Fitting a nanobody to a DUF1330 protein

How does a binder hold a surface that is greasy in one place and charged in the next? This site, on a DUF1330 domain-containing protein from Rhodobacterales, mixes leucines and tyrosines with arginines and exposed backbone. Covering hydrocarbon is favorable, but a polar group that gives up its water needs a new partner.

The target sequence: MAVTVLALTTLHPGGDAALQTYLDVVGPLMESAGARLVSRHAVARVLAGDGPARYVSLVSYPSEAAVREVFESPAYLALSSVKAAAFSHYEVSLLDRMV

The starting nanobody: QVQLQESGGGLVQAGGSLRLSCAASGSLSDFIIFDWDRQAPGKQRELVATITKGGRTNYADSVKGRFTISRDNAKNTVYLQMNSLKPEDTAVYYCNALKDPTPWGPMVYWGQGTQVTVSS

Backbone model:
């Protein structure tokens, strides 16, 4: 059963090189796991609350096991300093489909 | 390589105006969204203004009515006109631009930032 991952991201000013490093590692991992971008949105305006990140991305994976292949991989786990340099806000969540 | 260069910052008295420029090394049509962000010392970065490729604009409530974002495709430049400046507007202002999104994350480019200081 396909599952959906939500990514909420905001990028650091001047973090372009770190972002490229992150994408160079994560892109092949996601491709190998069968991930498929469903949609990406920029938050145009916060209507209520503290506001989320600047970008909202929904990514489909073929299974929860495929998600773990990416987010529990040694290559992904080694990215903590790269992520801190690239993103000022970074949240990734596995979603349950309600309907 | 995409390069963004901000200019137009400086010291200005409260109530004054500045126009920031963000010059892009490539065509503005290659980008989907341009943002102006700001960051004051000790504060989180704030999205100030955004303009899409289609021309839609949005502003933070704190600057609405005082700031105007615009673009000039012929000059490959995005502007932030800042009027009625307040000391609270003091910050480093950054432009950034989103190029066509990749399947694995947005490809976003940042300028180096330009300081705006508003004295009372």
């Amino acid at each position: 059963m396909a599952v959906t991952v939500l990514a909420l991201t905001t990028l650091h000013p001047g973090g372009d090189a770190a972002l490229q490093t992150y994408l160079d590692v994560v892109g092949p991992l996601m491709e190998s796991a069968g991930a498929r971008l469903v949609s990406r949105h920029a938050v145009a305006r916060v209507l209520a609350g503290d506001g989320p990140a600047r970008y909202v991305s929904l990514v489909s994976y073929p299974s929860e096991a495929a998600v773990r292949e990416v987010f529990e991989s040694p290559a992904y786990l080694a990215l903590s300093s790269v992520k801190a340099a690239a993103f000022s806000h970074y949240e990734v969540s596995l979603l349950d489909r309600m309907v | 390589q995409v390069q963004l260069q901000e200019s137009g910052g400086g010291l200005v008295q409260a109530g004054g105006s500045l126009r920031l420029s963000c010059a892009a090394s490539g065509s503005l049509s290659d980008f989907i969204i341009f943002d102006w962000d700001r960051q004051a010392p000790g504060k989180q970065r704030e999205l100030v203004a955004t303009i899409t490729k289609g021309g839609r604009t949005n502003y933070a409530d704190s600057v609405k009515g005082r700031f105007t974002i615009s673009r000039d495709n012929a000059k490959n430049t995005v502007y932030l006109q800042m009027n009625s400046l307040k000391p609270e507007d003091t910050a480093v202002y950054y432009c950034n631009a989103l190029k066509d999104p990749t399947p694995w994350g947005p490809m976003v480019y940042w300028g180096q930032g330009t300081q705006v200081t508003v004295s009372s």

Numbering runs sequentially along each chain, with no antibody scheme. Nothing here is measured: every structure and every effect on binding comes from a model.

At the start, the binder's Asp35 forms a salt bridge with target Arg54, which also hydrogen-bonds to binder Thr50. The CDR3 loop lies across the target's Arg40 and Tyr55 and sets its Trp104 against a helix, while framework Trp110 meets the target's His12, Pro13 and Asp16. We compare each mutant with the reference, the best design up to that point.

We begin with I33L/P101L, and predicted binding goes up. In CDR1, Ile33 grazes target Ala42 and Arg54, and leucine adds a light touch on Tyr55. In CDR3, Pro101 has no steady partner, whereas leucine just reaches target Leu37 and Arg40. Slightly better coverage may explain the gain, but we cannot credit either substitution alone. Both go into the reference.

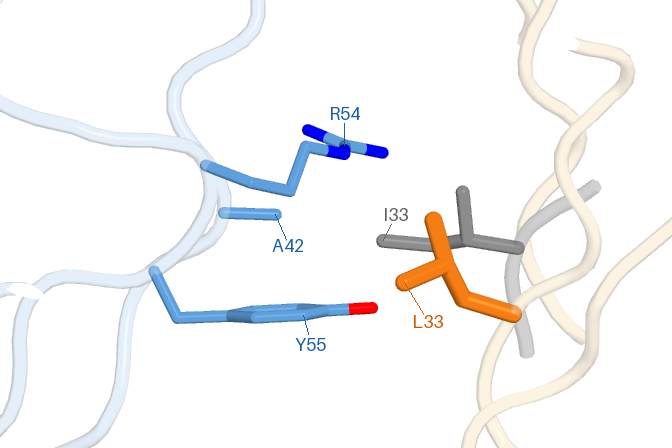
I33L near target Ala42, Arg54 and Tyr55, with the old side chain gray, the new one orange and target residues blue. Each close-up shows one of several predicted models, with close polar atoms joined by dashes; some don't hold up in repeat predictions, and the text doesn't count them.

Relative to that reference, V108T is predicted to bind far better. Val108 in CDR3 rests against target Leu11 and Tyr55, and threonine keeps only Tyr55. Meanwhile the binder's Trp104 trades target Glu31 for Leu23. Threonine has valine's branched shape with a hydroxyl for one methyl, so it may let the loop settle differently, though the contacts hardly explain so large a gain. Thr108 is carried forward.

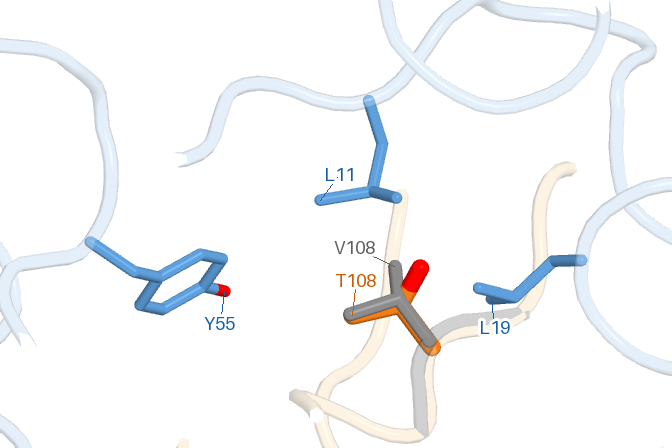
V108T beside target Leu11, Leu19 and Tyr55.

For P106L, computed affinity falls steeply. Leucine lies against target Arg40 and Tyr55 just as this CDR3 proline does, but its neighbors shift. Binder Leu101 loses target Arg40, Pro103 loses Ala35, and Trp104 slips from Leu23 back toward Glu31. New contacts, including a salt bridge from binder Asp100 to Arg40, do not compensate. The proline ring probably holds the loop in shape, and we keep it.

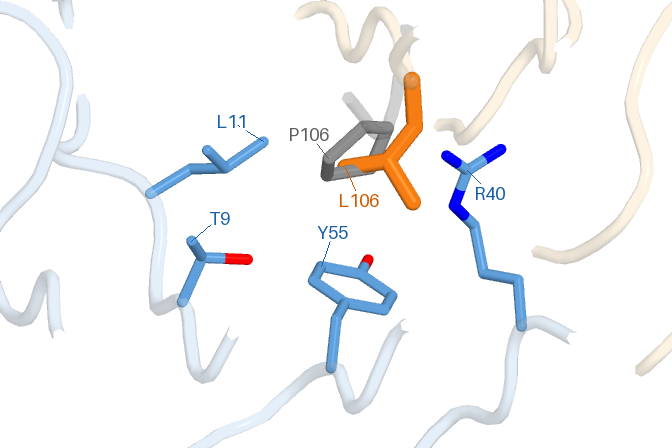
P106L with target Thr9, Leu11, Arg40 and Tyr55.

D100I seems, in the model, to diminish affinity severely. Asp100 in CDR3 has no steady contact with the target, yet with isoleucine there the binder finds no reliable placement. Contacts cannot explain this; perhaps the loop needs a small polar residue here to adopt its shape. The reference stands.

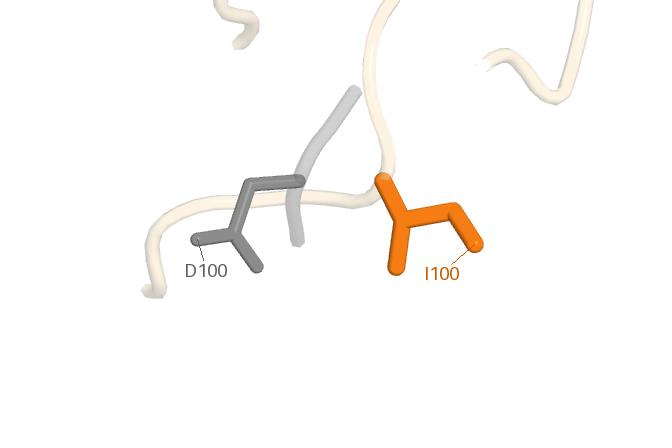
D100I, with no target residue close enough to be drawn.

In the modelled complex, F34I/P106L is a strongly affinity-reducing change. Neither phenylalanine nor isoleucine at CDR1 position 34 engages the target. Leu106 again keeps target Arg40 and Tyr55, while the binder's Leu101, Pro103 and Trp104 lose the same partners as before. P106L could account for the whole loss, so we learn little about F34I, and neither is kept.

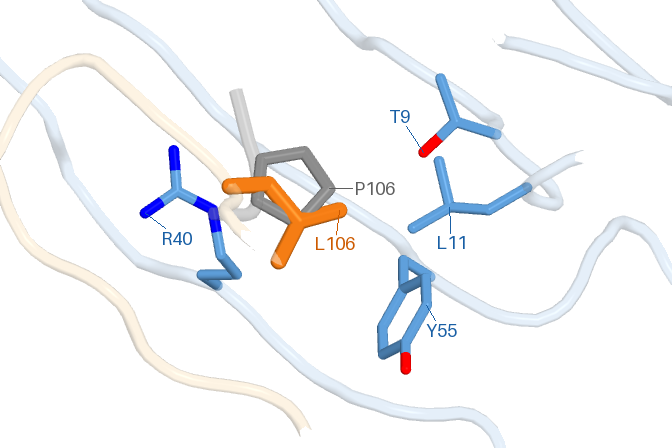
P106L in the F34I/P106L mutant, with target Thr9, Leu11, Arg40 and Tyr55.

Once T52Y is in the sequence, expected affinity is higher. Thr52 in CDR2 has no lasting contact, and the longer tyrosine just brushes target Ala42. Nearby, binder Asn58 gains a hydrogen bond to the backbone of target Ala44, and farther off Trp104 regains Glu31. The benefit may therefore be largely indirect, through better seating of the binder. Tyr52 joins the reference.

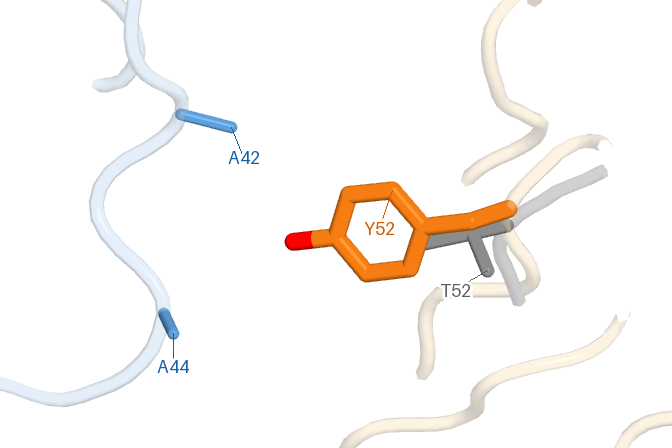
T52Y near target Ala42 and Ala44.

With P103S, predicted binding goes down sharply. Pro103 in CDR3 sits against target Ala35, Arg36 and Leu37. Serine keeps the latter two but loses Ala35, and binder Trp110 no longer packs against target Asp16. Serine offers less hydrocarbon and a freer backbone, and either could loosen the fit. Proline stays.

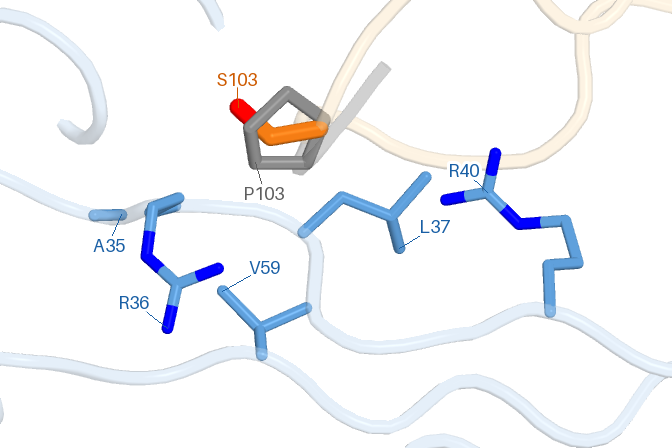
P103S with target Ala35, Arg36, Leu37, Arg40 and Val59.

Compared with the reference, P103T is predicted to bind far worse. Threonine gives up the proline's snug seat and only skims target Leu37 and Arg40, while binder Trp110 loses its hydrogen bond to the backbone of target His12. Adding a methyl to serine is thus no remedy, which suggests that the site favors the rigid, nonpolar ring. We retain Pro103.

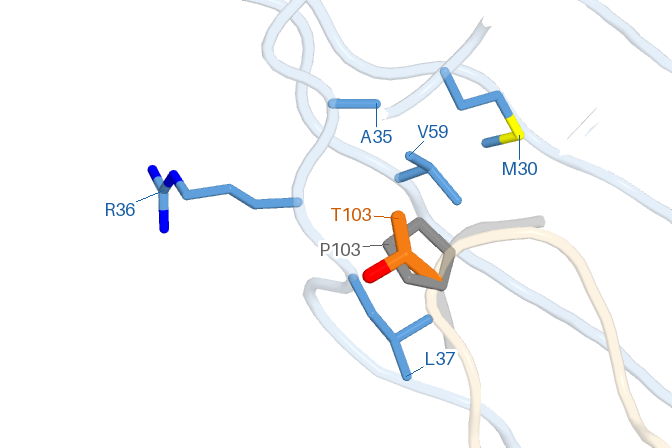
P103T with target Met30, Ala35, Arg36, Leu37 and Val59.

For D100I, now on the Tyr52 reference, computed affinity falls a long way. Asp100 here lightly touches target Arg40, and the isoleucine mutant again has no trustworthy pose. Attraction between the opposite charges may contribute, but the earlier loss came without a steady contact, so a role in loop shape remains plausible. Aspartate stays.

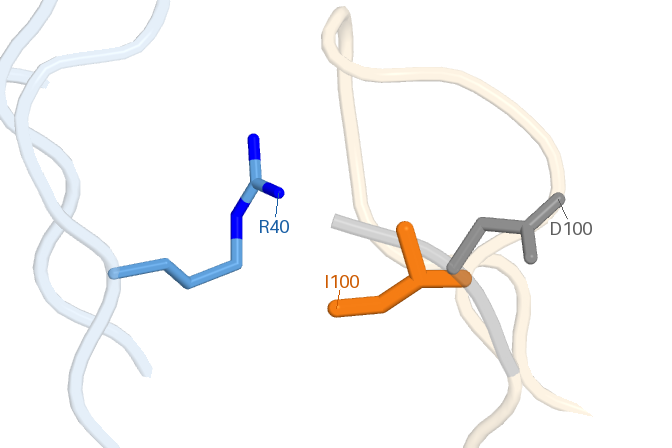
D100I near target Arg40.

D35W seems to diminish predicted affinity drastically. Asp35 in CDR1 supplies the salt bridge to target Arg54, and with tryptophan the model cannot place the binder with confidence. The likely cost is twofold: the arginine loses its countercharge, and a bulky ring must fit where a short side chain sat. The reference is unchanged.

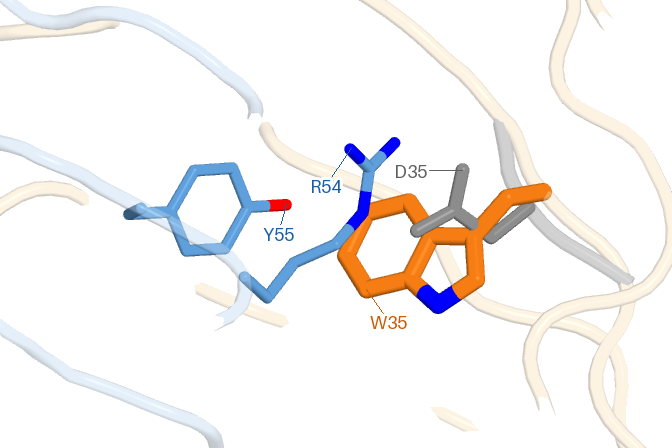
D35W laid onto the earlier design's pose, with target Arg54 and Tyr55.

For the complex as modelled, N58S/M107S is an affinity-reducing change. Asn58 in CDR2 packs against target Ala44 and hydrogen-bonds to its backbone, whereas serine scarcely reaches it. Met107 in CDR3 leans on target Leu23, and serine there only grazes Leu19 and Leu23. Both side chains appear too short, although we cannot apportion the loss. Neither is adopted.

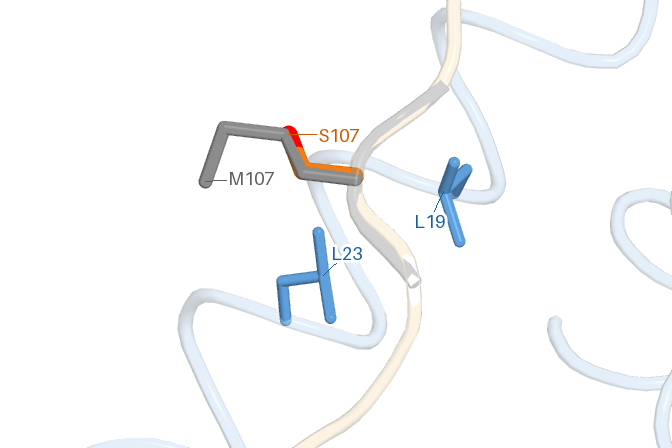
M107S in the N58S/M107S mutant, beside target Leu19 and Leu23.

Once D100I/P103T is in place, expected affinity is much lower. The reference's light touch from Asp100 to target Arg40, and Pro103's seat on Ala35, Arg36 and Leu37, give way to a complex too uncertain to interpret. Each substitution is damaging alone, and pairing them rescues nothing. We set the pair aside.

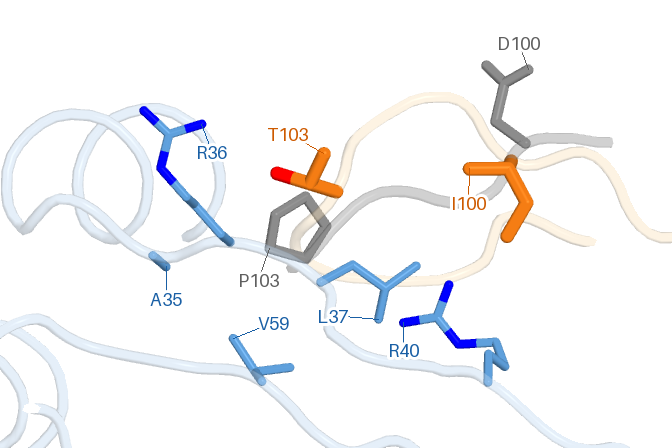
D100I/P103T laid onto the earlier design's pose, with target Ala35, Arg36, Leu37, Arg40 and Val59.

With D100I/P106L, predicted binding goes down heavily. This time there is a pose, in which Ile100 loses aspartate's touch on target Arg40 and Leu106 keeps proline's partners, Arg40 and Tyr55. Binder Trp104 picks up target Ala35 and Arg36, and Met107 reaches Asp16. But Leu101 leaves Arg40, and the framework's Arg45 and Tyr94 lose target Ser88 and Pro13, respectively. The disturbance appears to spread beyond the loop, and the reference holds.

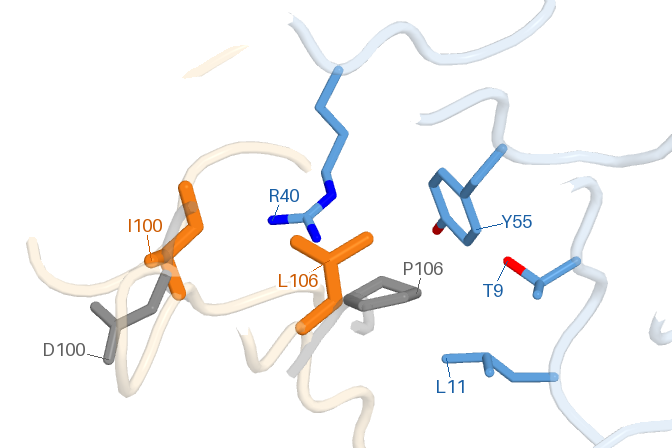
D100I/P106L with target Thr9, Leu11, Arg40 and Tyr55.

Relative to the reference, T102I is predicted to bind about the same. Thr102 in CDR3 hydrogen-bonds to target Arg40 through its backbone; isoleucine instead rests on target Leu37. Binder Pro103 takes over the backbone bond and Asp100 forms a salt bridge with Arg40, while Leu101 loses Arg40 and Pro103 loses Ala35 and Arg36. Gains and losses apparently cancel, so Thr102 remains.

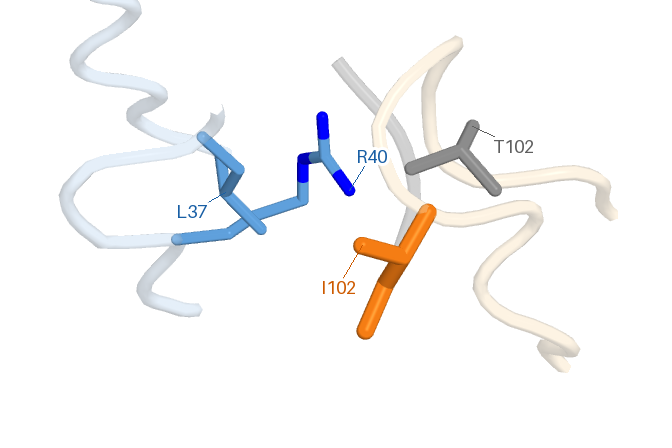
T102I beside target Leu37 and Arg40.

For G105K, computed affinity drops greatly. Gly105 in CDR3 passes close to target Leu23 and Arg40, and the lysine mutant has no dependable pose. Lysine could crowd this spot, repel the arginine, or deny the loop a bend that glycine allows; we cannot tell which. Glycine is kept.

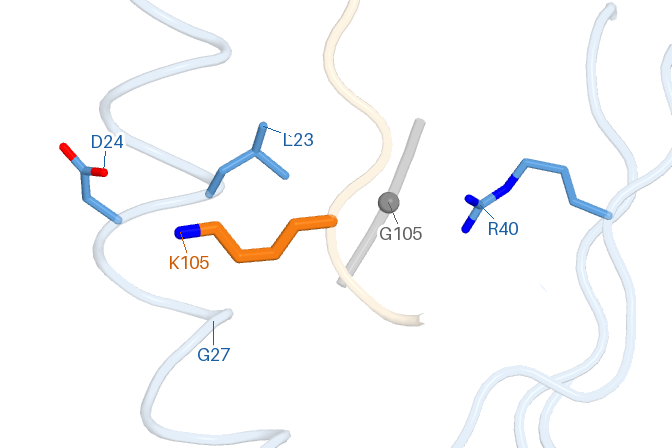
G105K laid onto the earlier design's pose, with target Leu23, Asp24, Gly27 and Arg40.

T108N seems to diminish modelled affinity greatly. In the current reference, Thr108 contacts both target Leu11 and Tyr55. Asparagine keeps both and even hydrogen-bonds to Tyr55, but binder Arg45 loses its bond to target Ser88, Leu101 loses Arg40, and Trp110 loses Leu11. Since threonine outdoes both valine and asparagine, the position may want a compact branched shape together with modest polarity. Thr108 stays.

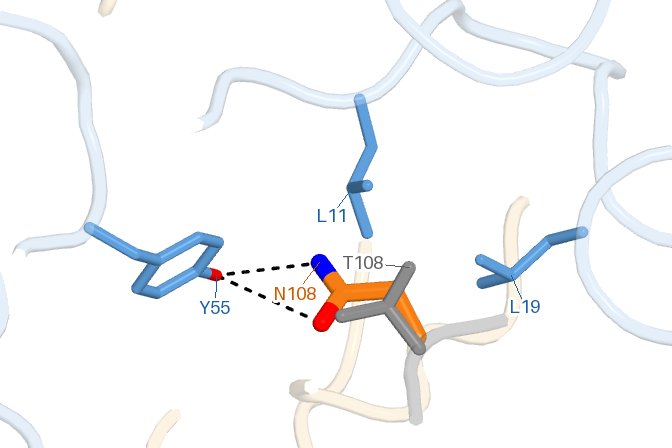
T108N beside target Leu11, Leu19 and Tyr55.

The best design overall carries I33L/T52Y/P101L/V108T. It is predicted to bind far better than the starting nanobody, and its interface is modelled with confidence.

The final sequence: QVQLQESGGGLVQAGGSLRLSCAASGSLSDFILFDWDRQAPGKQRELVATIYKGGRTNYADSVKGRFTISRDNAKNTVYLQMNSLKPEDTAVYYCNALKDLTPWGPMTYWGQGTQVTVSS

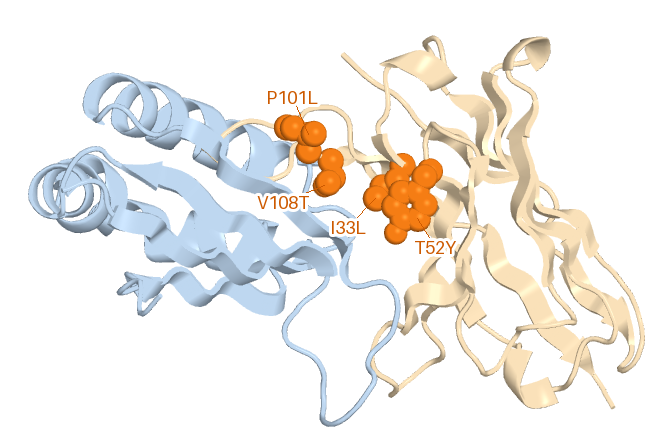
The whole final complex, with the target pale blue, the binder pale orange and the side chains that differ from the start as orange spheres.

So what does this target want? The predictions favor a small acid at binder position 35, facing target Arg54, and a CDR3 that keeps its shape through Asp100, Pro103, Gly105 and Pro106. That loop presents threonine at 108 to target Leu11 and Tyr55, and the large nonpolar Trp104 and Met107 to the helix around Leu23. Framework Trp110 and Arg45 hold the target's stretch from Leu11 onward, although these, like Trp104, are never varied here. Toward the target's Ala42 and Ala44, the predictions favor tyrosine at 52 and probably asparagine at 58. Leucines at 33 and 101 help as a pair, and 102 accepts threonine or isoleucine.

The predictions argue against replacing the prolines at 103 and 106, putting isoleucine at 100, lysine at 105 or asparagine at 108, and trading the acid at 35 for bulk. On this surface, an added hydrogen bond or salt bridge can still leave predicted binding weaker when the rest of the interface shifts.